Designing a minibinder against an Amycolatopsis hemerythrin domain protein

The surface this binder covers is mostly helical, a stretch of hydrophobic side chains and glycines with charged residues along its edges. It belongs to a hemerythrin domain-containing protein from Amycolatopsis. All structures and outcomes here are computed, and real binding may differ.

Target sequence: MLFHSLDSTLLNTIHAGTGRPPNVRGVGDELKEVHAWLRGVLEEVRTHDREPGSALKDLRAHCTGFCKALGFHHRGEDEGIFPVVAQRFPALAPALDRLSQDHVVIARVLAEIEAIDDPARSRAEFDRLAALLDEHFEREERTIVPVLNALGPVPGIY

Starting binder, 65 residues: DKEIKKKFLKLYKEQKEFFRDSGGSFDEEKAIKMLNKMAQIFGAIVPDDDDDDDDDEEMLKAIKQ

The predicted pose of the binder on its target:
Amino acid sequence: MLFHSLDSTLLNTIHAGTGRPPNVRGVGDELKEVHAWLRGVLEEVRTHDREPGSALKDLRAHCTGFCKALGFHHRGEDEGIFPVVAQRFPALAPALDRLSQDHVVIARVLAEIEAIDDPARSRAEFDRLAALLDEHFEREERTIVPVLNALGPVPGIY
Amino acid sequence: DKEIKKKFLKLYKEQKEFFRDSGGSFDEEKAIKMLNKMAQIFGAIVPDDDDDDDDDEEMLKAIKQ
């Protein structure tokens, strides 16, 4: 009902705020690219563990790098992006807080993965992490990507 | 706002140095590209403040690397 009654003035204001051609990447699209990269790295780690002849030291190096990259991504959101979005869109603060709570859960799983010496247990925990991240990224993208795209193009790219 | 900018910039610099120093089997180039994208996202949404011009310069410099 509200979707069918959406004010055309509000819609025009949102589009005017983006002010970009259809093929120019927005800020929210850049966030989706970061998430796609993180998904790809996780899949490489999970696939590497399944290949014959994989060295355990190589798996540990990939796990450490991925865990640090994911941890930094979430810290950048918690300490930078989410606070700024909440200031500009206070109605989003509860949803952003729930997303930050996801980051706490994910950080605990990452700490467990970094502590595991058994490859079979590590694979199970990476599978759990992949499921957690798919749900988390989908919810985050649904929550903030449209808002980020409305804030304008990425500086220095456009 | 100033405190958020400073925290983020400090975090970004620390993590960039980590990935440049780590080497090994993890792809440094892709990790730095991800960090640059996060900085671009933050820079696009943070409010402009004339008192923070030097912080903005540091962020732009880091992104262009």
């Amino acid at each position: 009902m509200l979707f069918h009654s959406l004010d055309s003035t509000l819609l025009n204001t949102i589009h005017a705020g983006t002010g970009r051609p259809p093929n120019v990447r927005g800020v929210g699209d850049e966030l989706k690219e970061v998430h796609a990269w993180l998904r790809g790295v996780l899949e490489e780690v999970r696939t590497h563990d399944r290949e014959p002849g994989s060295a355990l030291k190589d798996l540990r190096a990939h796990c450490t790098g991925f865990c640090k990259a994911l941890g930094f991504h979430h810290r950048g959101e918690d300490e930078g992006i989410f606070p700024v979005v909440a200031q500009r869109f206070p109605a989003l603060a509860p949803a952003l807080d729930r997303l930050s709570q996801d980051h706490v859960v994910i950080a605990r799983v990452l700490a467990e993965i970094e502590a595991i010496d058994d490859p079979a247990r590590s694979r199970a925990e990476f599978d759990r992490l992949a499921a957690l991240l798919d749900e988390h990224f989908e919810r985050e993208e649904r929550t903030i990507v449209p808002v980020l795209n409305a804030l304008g193009p990425v500086p220095g790219i456009y | 706002d100033k405190e958020i900018k400073k925290k983020f910039l400090k975090l970004y610099k620390e993590q960039k140095e980590f990935f440049r120093d780590s080497g090994g089997s993890f792809d440094e180039e892709k990790a730095i590209k991800m960090l640059n994208k996060m900085a671009q996202i933050f820079g696009a949404i943070v409010p402009d403040d004339d008192d923070d011009d030097d912080d903005d310069e540091e962020m732009l410099k880091a992104i262009k690397q």

The binder's first helix lies along the target's Lys68 to Pro83, and its second runs from the target's Trp37 toward Leu151. Every swap is in the binder, and each variant is made from and compared with the working design, the best so far.

Leucine in place of Ile41 is predicted to impair binding. This second-helix isoleucine nestles among the target's Val27, Glu30, Leu31 and Ile81, whereas the variant cannot be placed reliably. The two side chains are isomers, so shape probably matters here.

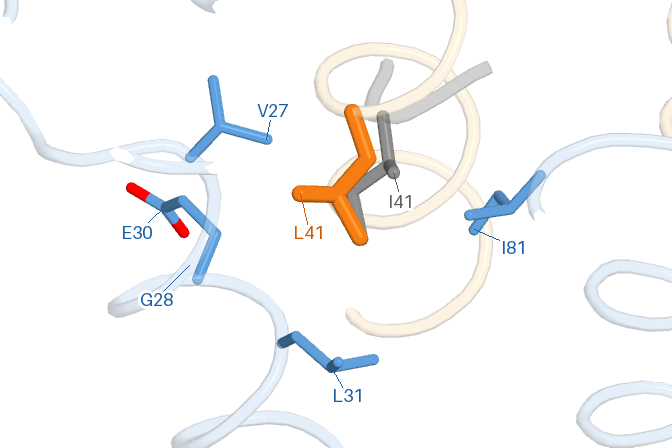
Leucine in place of Ile41 near the target's Val27, Leu31 and Ile81, with the old side chain gray, the new one orange and target residues blue. Each close-up shows one of several predicted models, with close polar atoms joined by dashes; the discussion ignores those that don't recur across predictions.

With leucine in place of Tyr12, arginine for Phe19, methionine for Phe26 and tryptophan for Val46, predicted affinity falls. The binding pose becomes uncertain. Tyr12 and Val46 were peripheral, but Phe19 lay against the target's Lys68 and Ala69, and Phe26, in the loop between the helices, against its Trp37, Val41, Gly65 and Phe66. Losing those rings is a plausible cause.

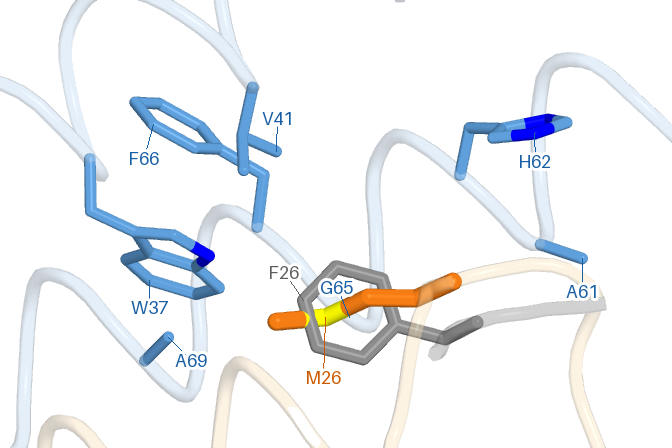
Methionine in place of Phe26, near the target's Trp37, Val41 and Phe66.

Arginine in place of Phe19, proline for Phe26, tyrosine for Phe42 and tyrosine for Val46 underperform badly in silico. Again no dependable pose emerges. The same rings are gone, and a hydroxyl is added where Phe42 rested on the target's Gly80.

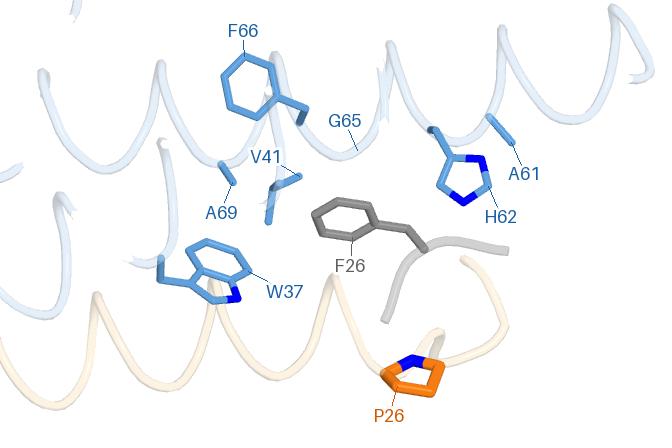
Proline in place of Phe26, overlaid on the earlier pose by the target's Trp37 and Phe66.

Leucine in place of Ile4 is predicted to be tolerated, with no gain. Near the start of the first helix, it keeps the target's Pro83 but loses Gly80, suggesting a forgiving position. The working design stays as it is.

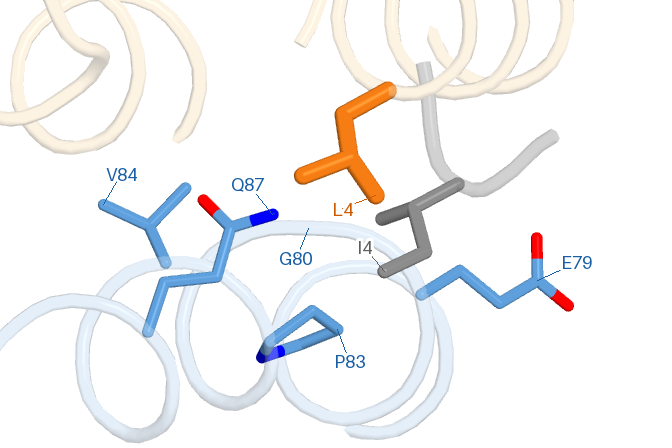
Leucine in place of Ile4, beside the target's Gly80 and Pro83.

With glycine in place of Lys30, the modelled interaction gets stronger. The second-helix lysine leaned on the target's Trp37, which glycine only grazes. Perhaps a long, charged chain is a poor neighbor for that ring, though the contacts do not settle it. This swap is carried forward.

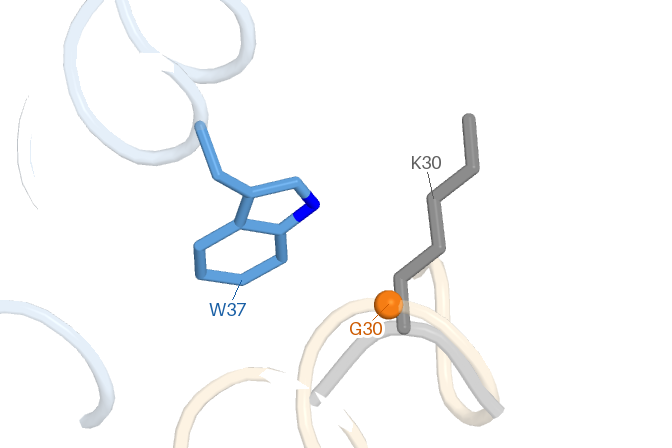
Glycine in place of Lys30, next to the target's Trp37.

Proline in place of Phe8, phenylalanine for Leu11, aspartate for Phe26 and glycine for Lys37 are predicted to be very damaging. The model finds no convincing pose. Proline could disrupt the first helix where it meets the target's Gly76, aspartate brings charge to a hydrophobic patch, and glycine cannot form salt bridges with the target's Glu30 and Glu33.

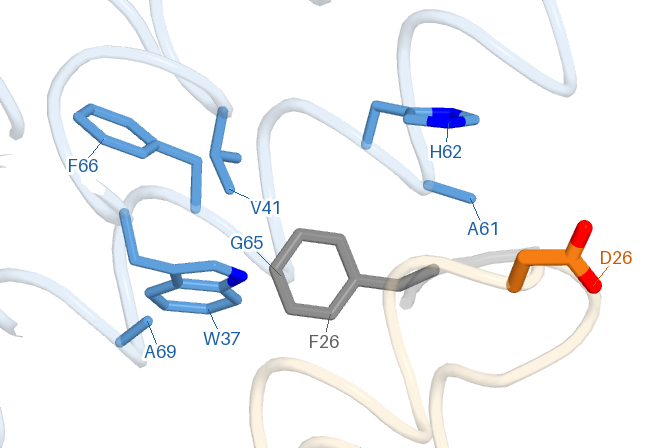
Aspartate in place of Phe26, overlaid on the earlier pose by the target's Trp37 and Phe66.

Tyrosine in place of Asp1 underperforms in silico. The terminal aspartate hardly reached the target's Gln87, while tyrosine lies against both Gln87 and Val84. The added contact leaves the loss unexplained.

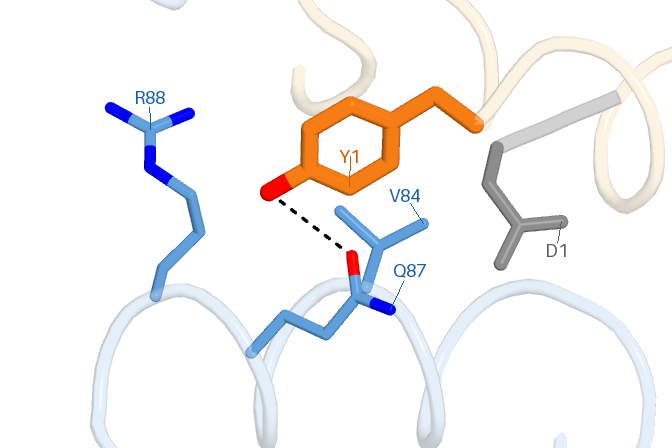
Tyrosine in place of Asp1, near the target's Val84 and Gln87.

Given valine in place of Leu11, leucine for Met38, tryptophan for Phe42 and valine for Ile45, the modelled interaction gets weaker. Its geometry is left in doubt. The last three positions all met the target's Ile81 from the second helix, and Ile45 also reached its Val84, Leu148 and Leu151, so resizing them together may spoil the fit.

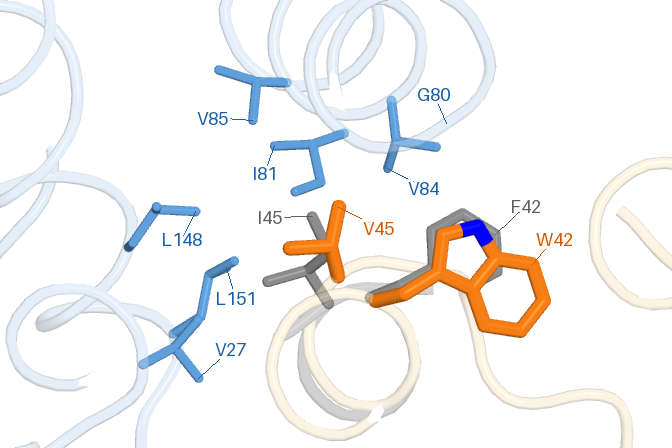
Valine in place of Ile45 and tryptophan in place of Phe42, near the target's Ile81, Val84 and Leu148.

Lysine in place of Ser25, valine for Phe26, arginine for Lys37 and methionine for Ile41 lower predicted affinity. Methionine keeps the isoleucine's partners, but the loop fares poorly. Position 25 loses its backbone hydrogen bond to the target's His62, and valine reaches only Gly65 of the patch Phe26 covered, which seems the likeliest cost.

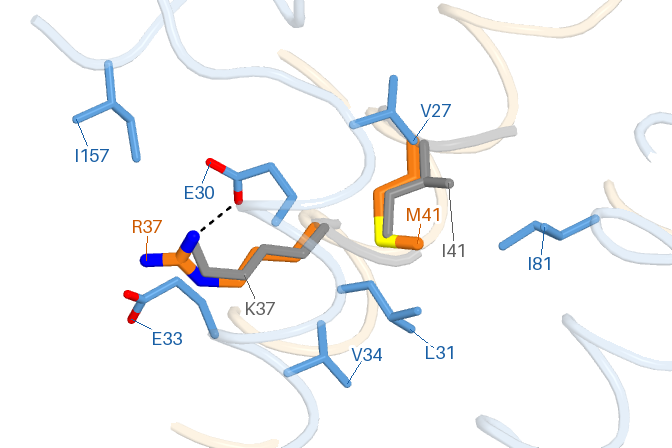
Methionine in place of Ile41 and arginine in place of Lys37, near the target's Val27, Glu30 and Glu33.

Arginine in place of Lys37, on its own, leaves predicted affinity about level and is not kept. It retains the salt bridge to the target's Glu30 and loses the one to Glu33. Either positive side chain seems to serve, so this swap alone does not explain the previous loss.

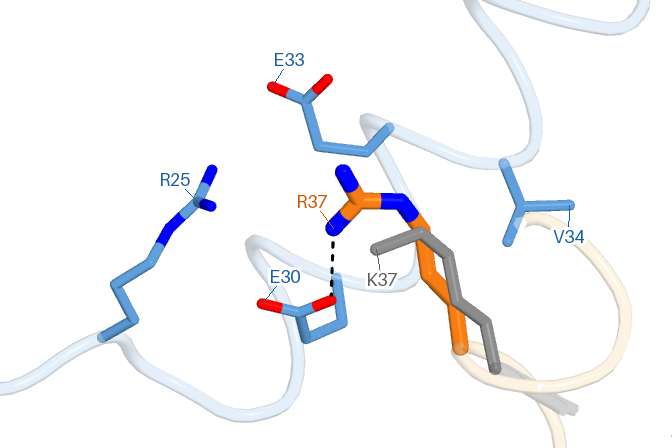
Arginine in place of Lys37, near the target's Glu30 and Glu33.

Glycine in place of Tyr12, tryptophan for Ser25, leucine for Phe26 and tyrosine for Ile45 are predicted to impair binding severely. No trustworthy complex results. The loop loses its ring again, and tyrosine may be too bulky for the hollow by the target's Leu148 and Leu151.

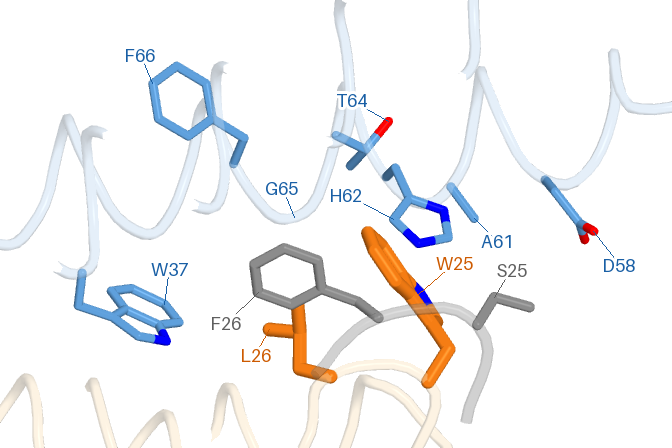
Leucine in place of Phe26 and tryptophan in place of Ser25, overlaid on the earlier pose by the target's Trp37 and His62.

With glycine in place of Gln15, predicted affinity rises sharply. The glutamine pressed on the target's Phe72 from the first helix; glycine scarcely meets it, and the binder's Glu14 now contacts the ring. Glycine usually costs helix stability, but here it may make room for Phe72. This becomes the working design.

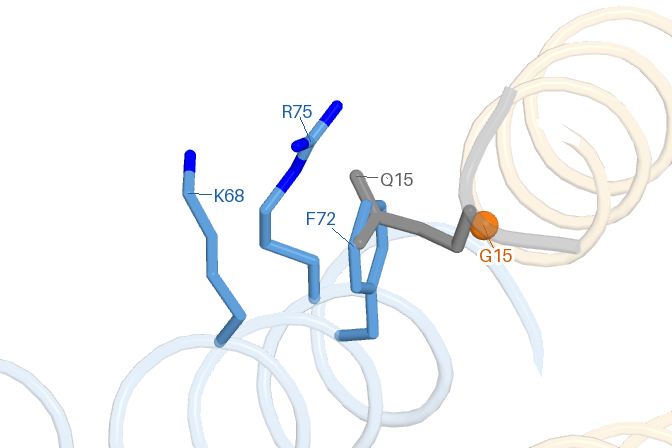
Glycine in place of Gln15, facing the target's Phe72.

Methionine in place of Asp1, threonine for Ile4, valine for Leu11 and tyrosine for Phe18 together outperform the working design in silico. Methionine reaches the target's Val84 and Gln87, threonine keeps Gly80 but leaves Pro83, valine trades Phe72 for Glu79, and tyrosine still meets Lys68 and Phe72. Smaller side chains may let the first helix settle closer, though no swap can be credited alone. All four are kept.

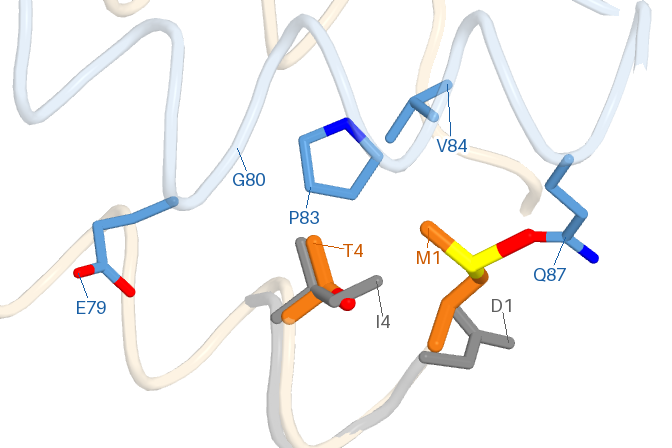
Threonine in place of Ile4 and methionine in place of Asp1, near the target's Gly80, Val84 and Gln87.

Lysine in place of Arg20, lysine for Ser25, serine for Met34 and isoleucine for Leu35 are predicted to be tolerated, without benefit. Met34 spanned the target's Val34, Trp37, Ala69 and His73, and serine keeps only Trp37. New contacts, including the binder's Met38 with the target's Leu31 and Val34, may compensate. The set is not adopted.

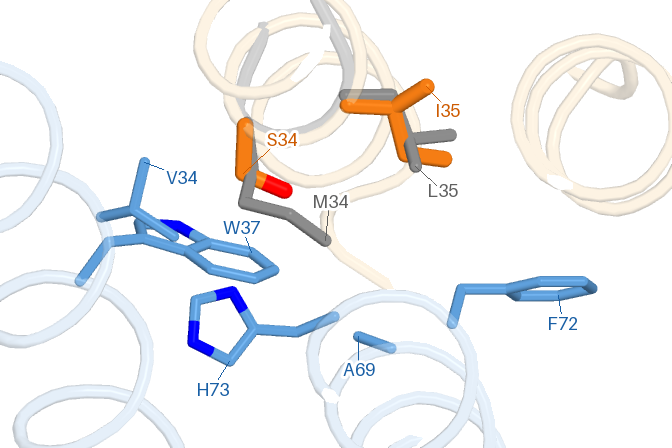
Serine in place of Met34 and isoleucine in place of Leu35, near the target's Trp37 and Phe72.

Glutamate in place of Lys6, arginine for Glu17, lysine for Asp48 and isoleucine for Asp55 are predicted to be advantageous. Only Lys48, in the loop after the second helix, touches the target, at Ile157. The binder's Gly43 also gains a backbone hydrogen bond with that residue, and its Phe42 meets the target's Tyr158. Holding the target's C-terminal tail may explain the gain, and all four swaps go forward.

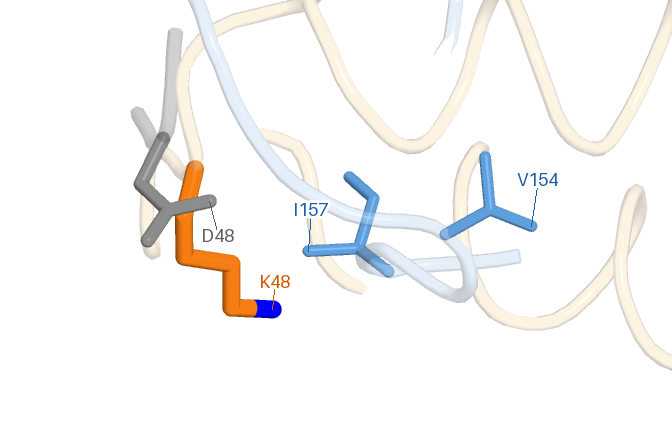
Lysine in place of Asp48, near the target's Val154 and Ile157.

Glutamine in place of Glu14, threonine for Phe26, phenylalanine for Met38 and leucine for Ile45 weaken the modelled interaction. Phe38 and Leu45 add contacts with the target's Glu77 and Val85, respectively. However, a salt bridge to its Arg75 becomes a hydrogen bond, and threonine at 26 touches only Gly65, losses that probably outweigh the gains.

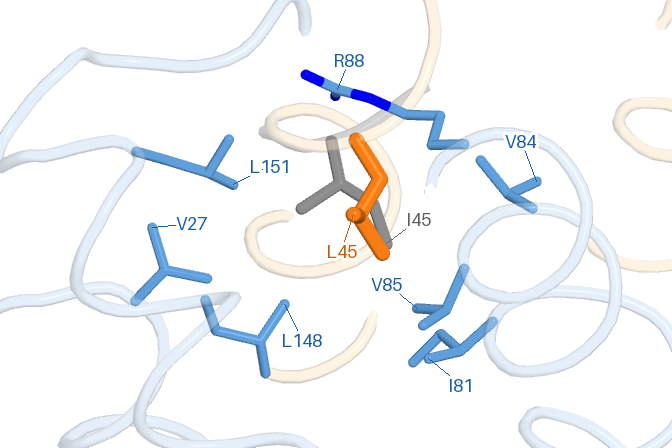
Leucine in place of Ile45, among the target's Ile81, Val84, Val85 and Leu148.

With isoleucine in place of Met1, arginine for Lys7, phenylalanine for Gly15 and leucine for Met34, predicted affinity falls steeply. Arginine gains a salt bridge to the target's Glu79, isoleucine loses its Val84, and leucine shifts toward its Leu38 and Phe72. The new Phe15 also lands on Phe72, while the binder's Glu14, Tyr18 and Phe19 all lose that ring, suggesting that bulk at 15 displaces them.

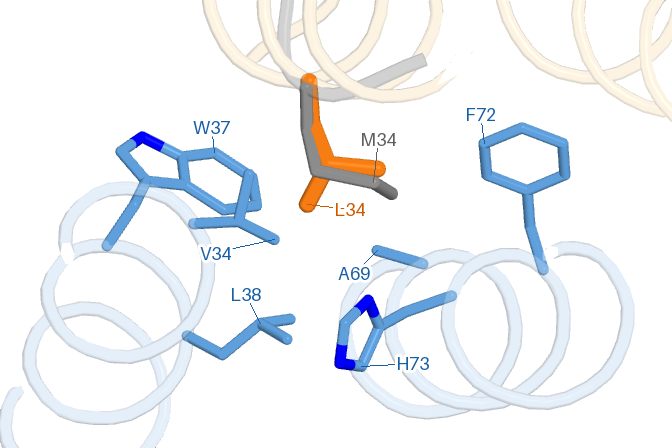
Leucine in place of Met34, near the target's Trp37, Leu38 and Phe72.

The best design overall therefore carries Met1, Thr4, Glu6, Val11, Gly15, Arg17, Tyr18, Gly30, Lys48 and Ile55. It far outperforms the start in silico, with a confidently modelled interface in which the third helix also gathers around the target's Tyr158.

Final sequence: MKETKEKFLKVYKEGKRYFRDSGGSFDEEGAIKMLNKMAQIFGAIVPKDDDDDDIDEEMLKAIKQ

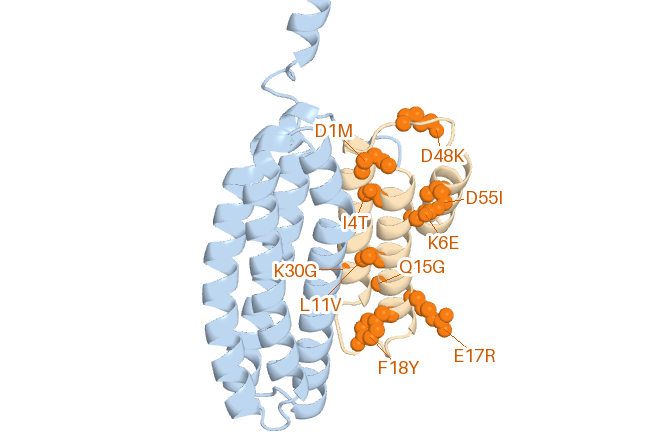
The final complex, with the target pale blue, the binder pale orange and side chains that differ from the start as orange spheres.

For this target, the predictions favor a hydrophobic second helix, with binder Met38, Ile41, Phe42 and Ile45 gathered around the target's Ile81; even leucine at 41 is best avoided. They favor phenylalanine at binder position 26 for the patch by the target's Trp37 and Phe66, since every variant replacing it loses ground, although always with other swaps present. Glycine suits binder positions 15 and 30, and bulk at 15 appears to keep the binder's Glu14, Tyr18 and Phe19 off the target's Phe72. At the edges, the preferred model has a positive side chain at 37 facing the target's Glu30, a negative one at 14 facing its Arg75, and a grip on its Ile157 and Tyr158. Extra contact alone, as tyrosine at position 1 shows, need not raise predicted affinity.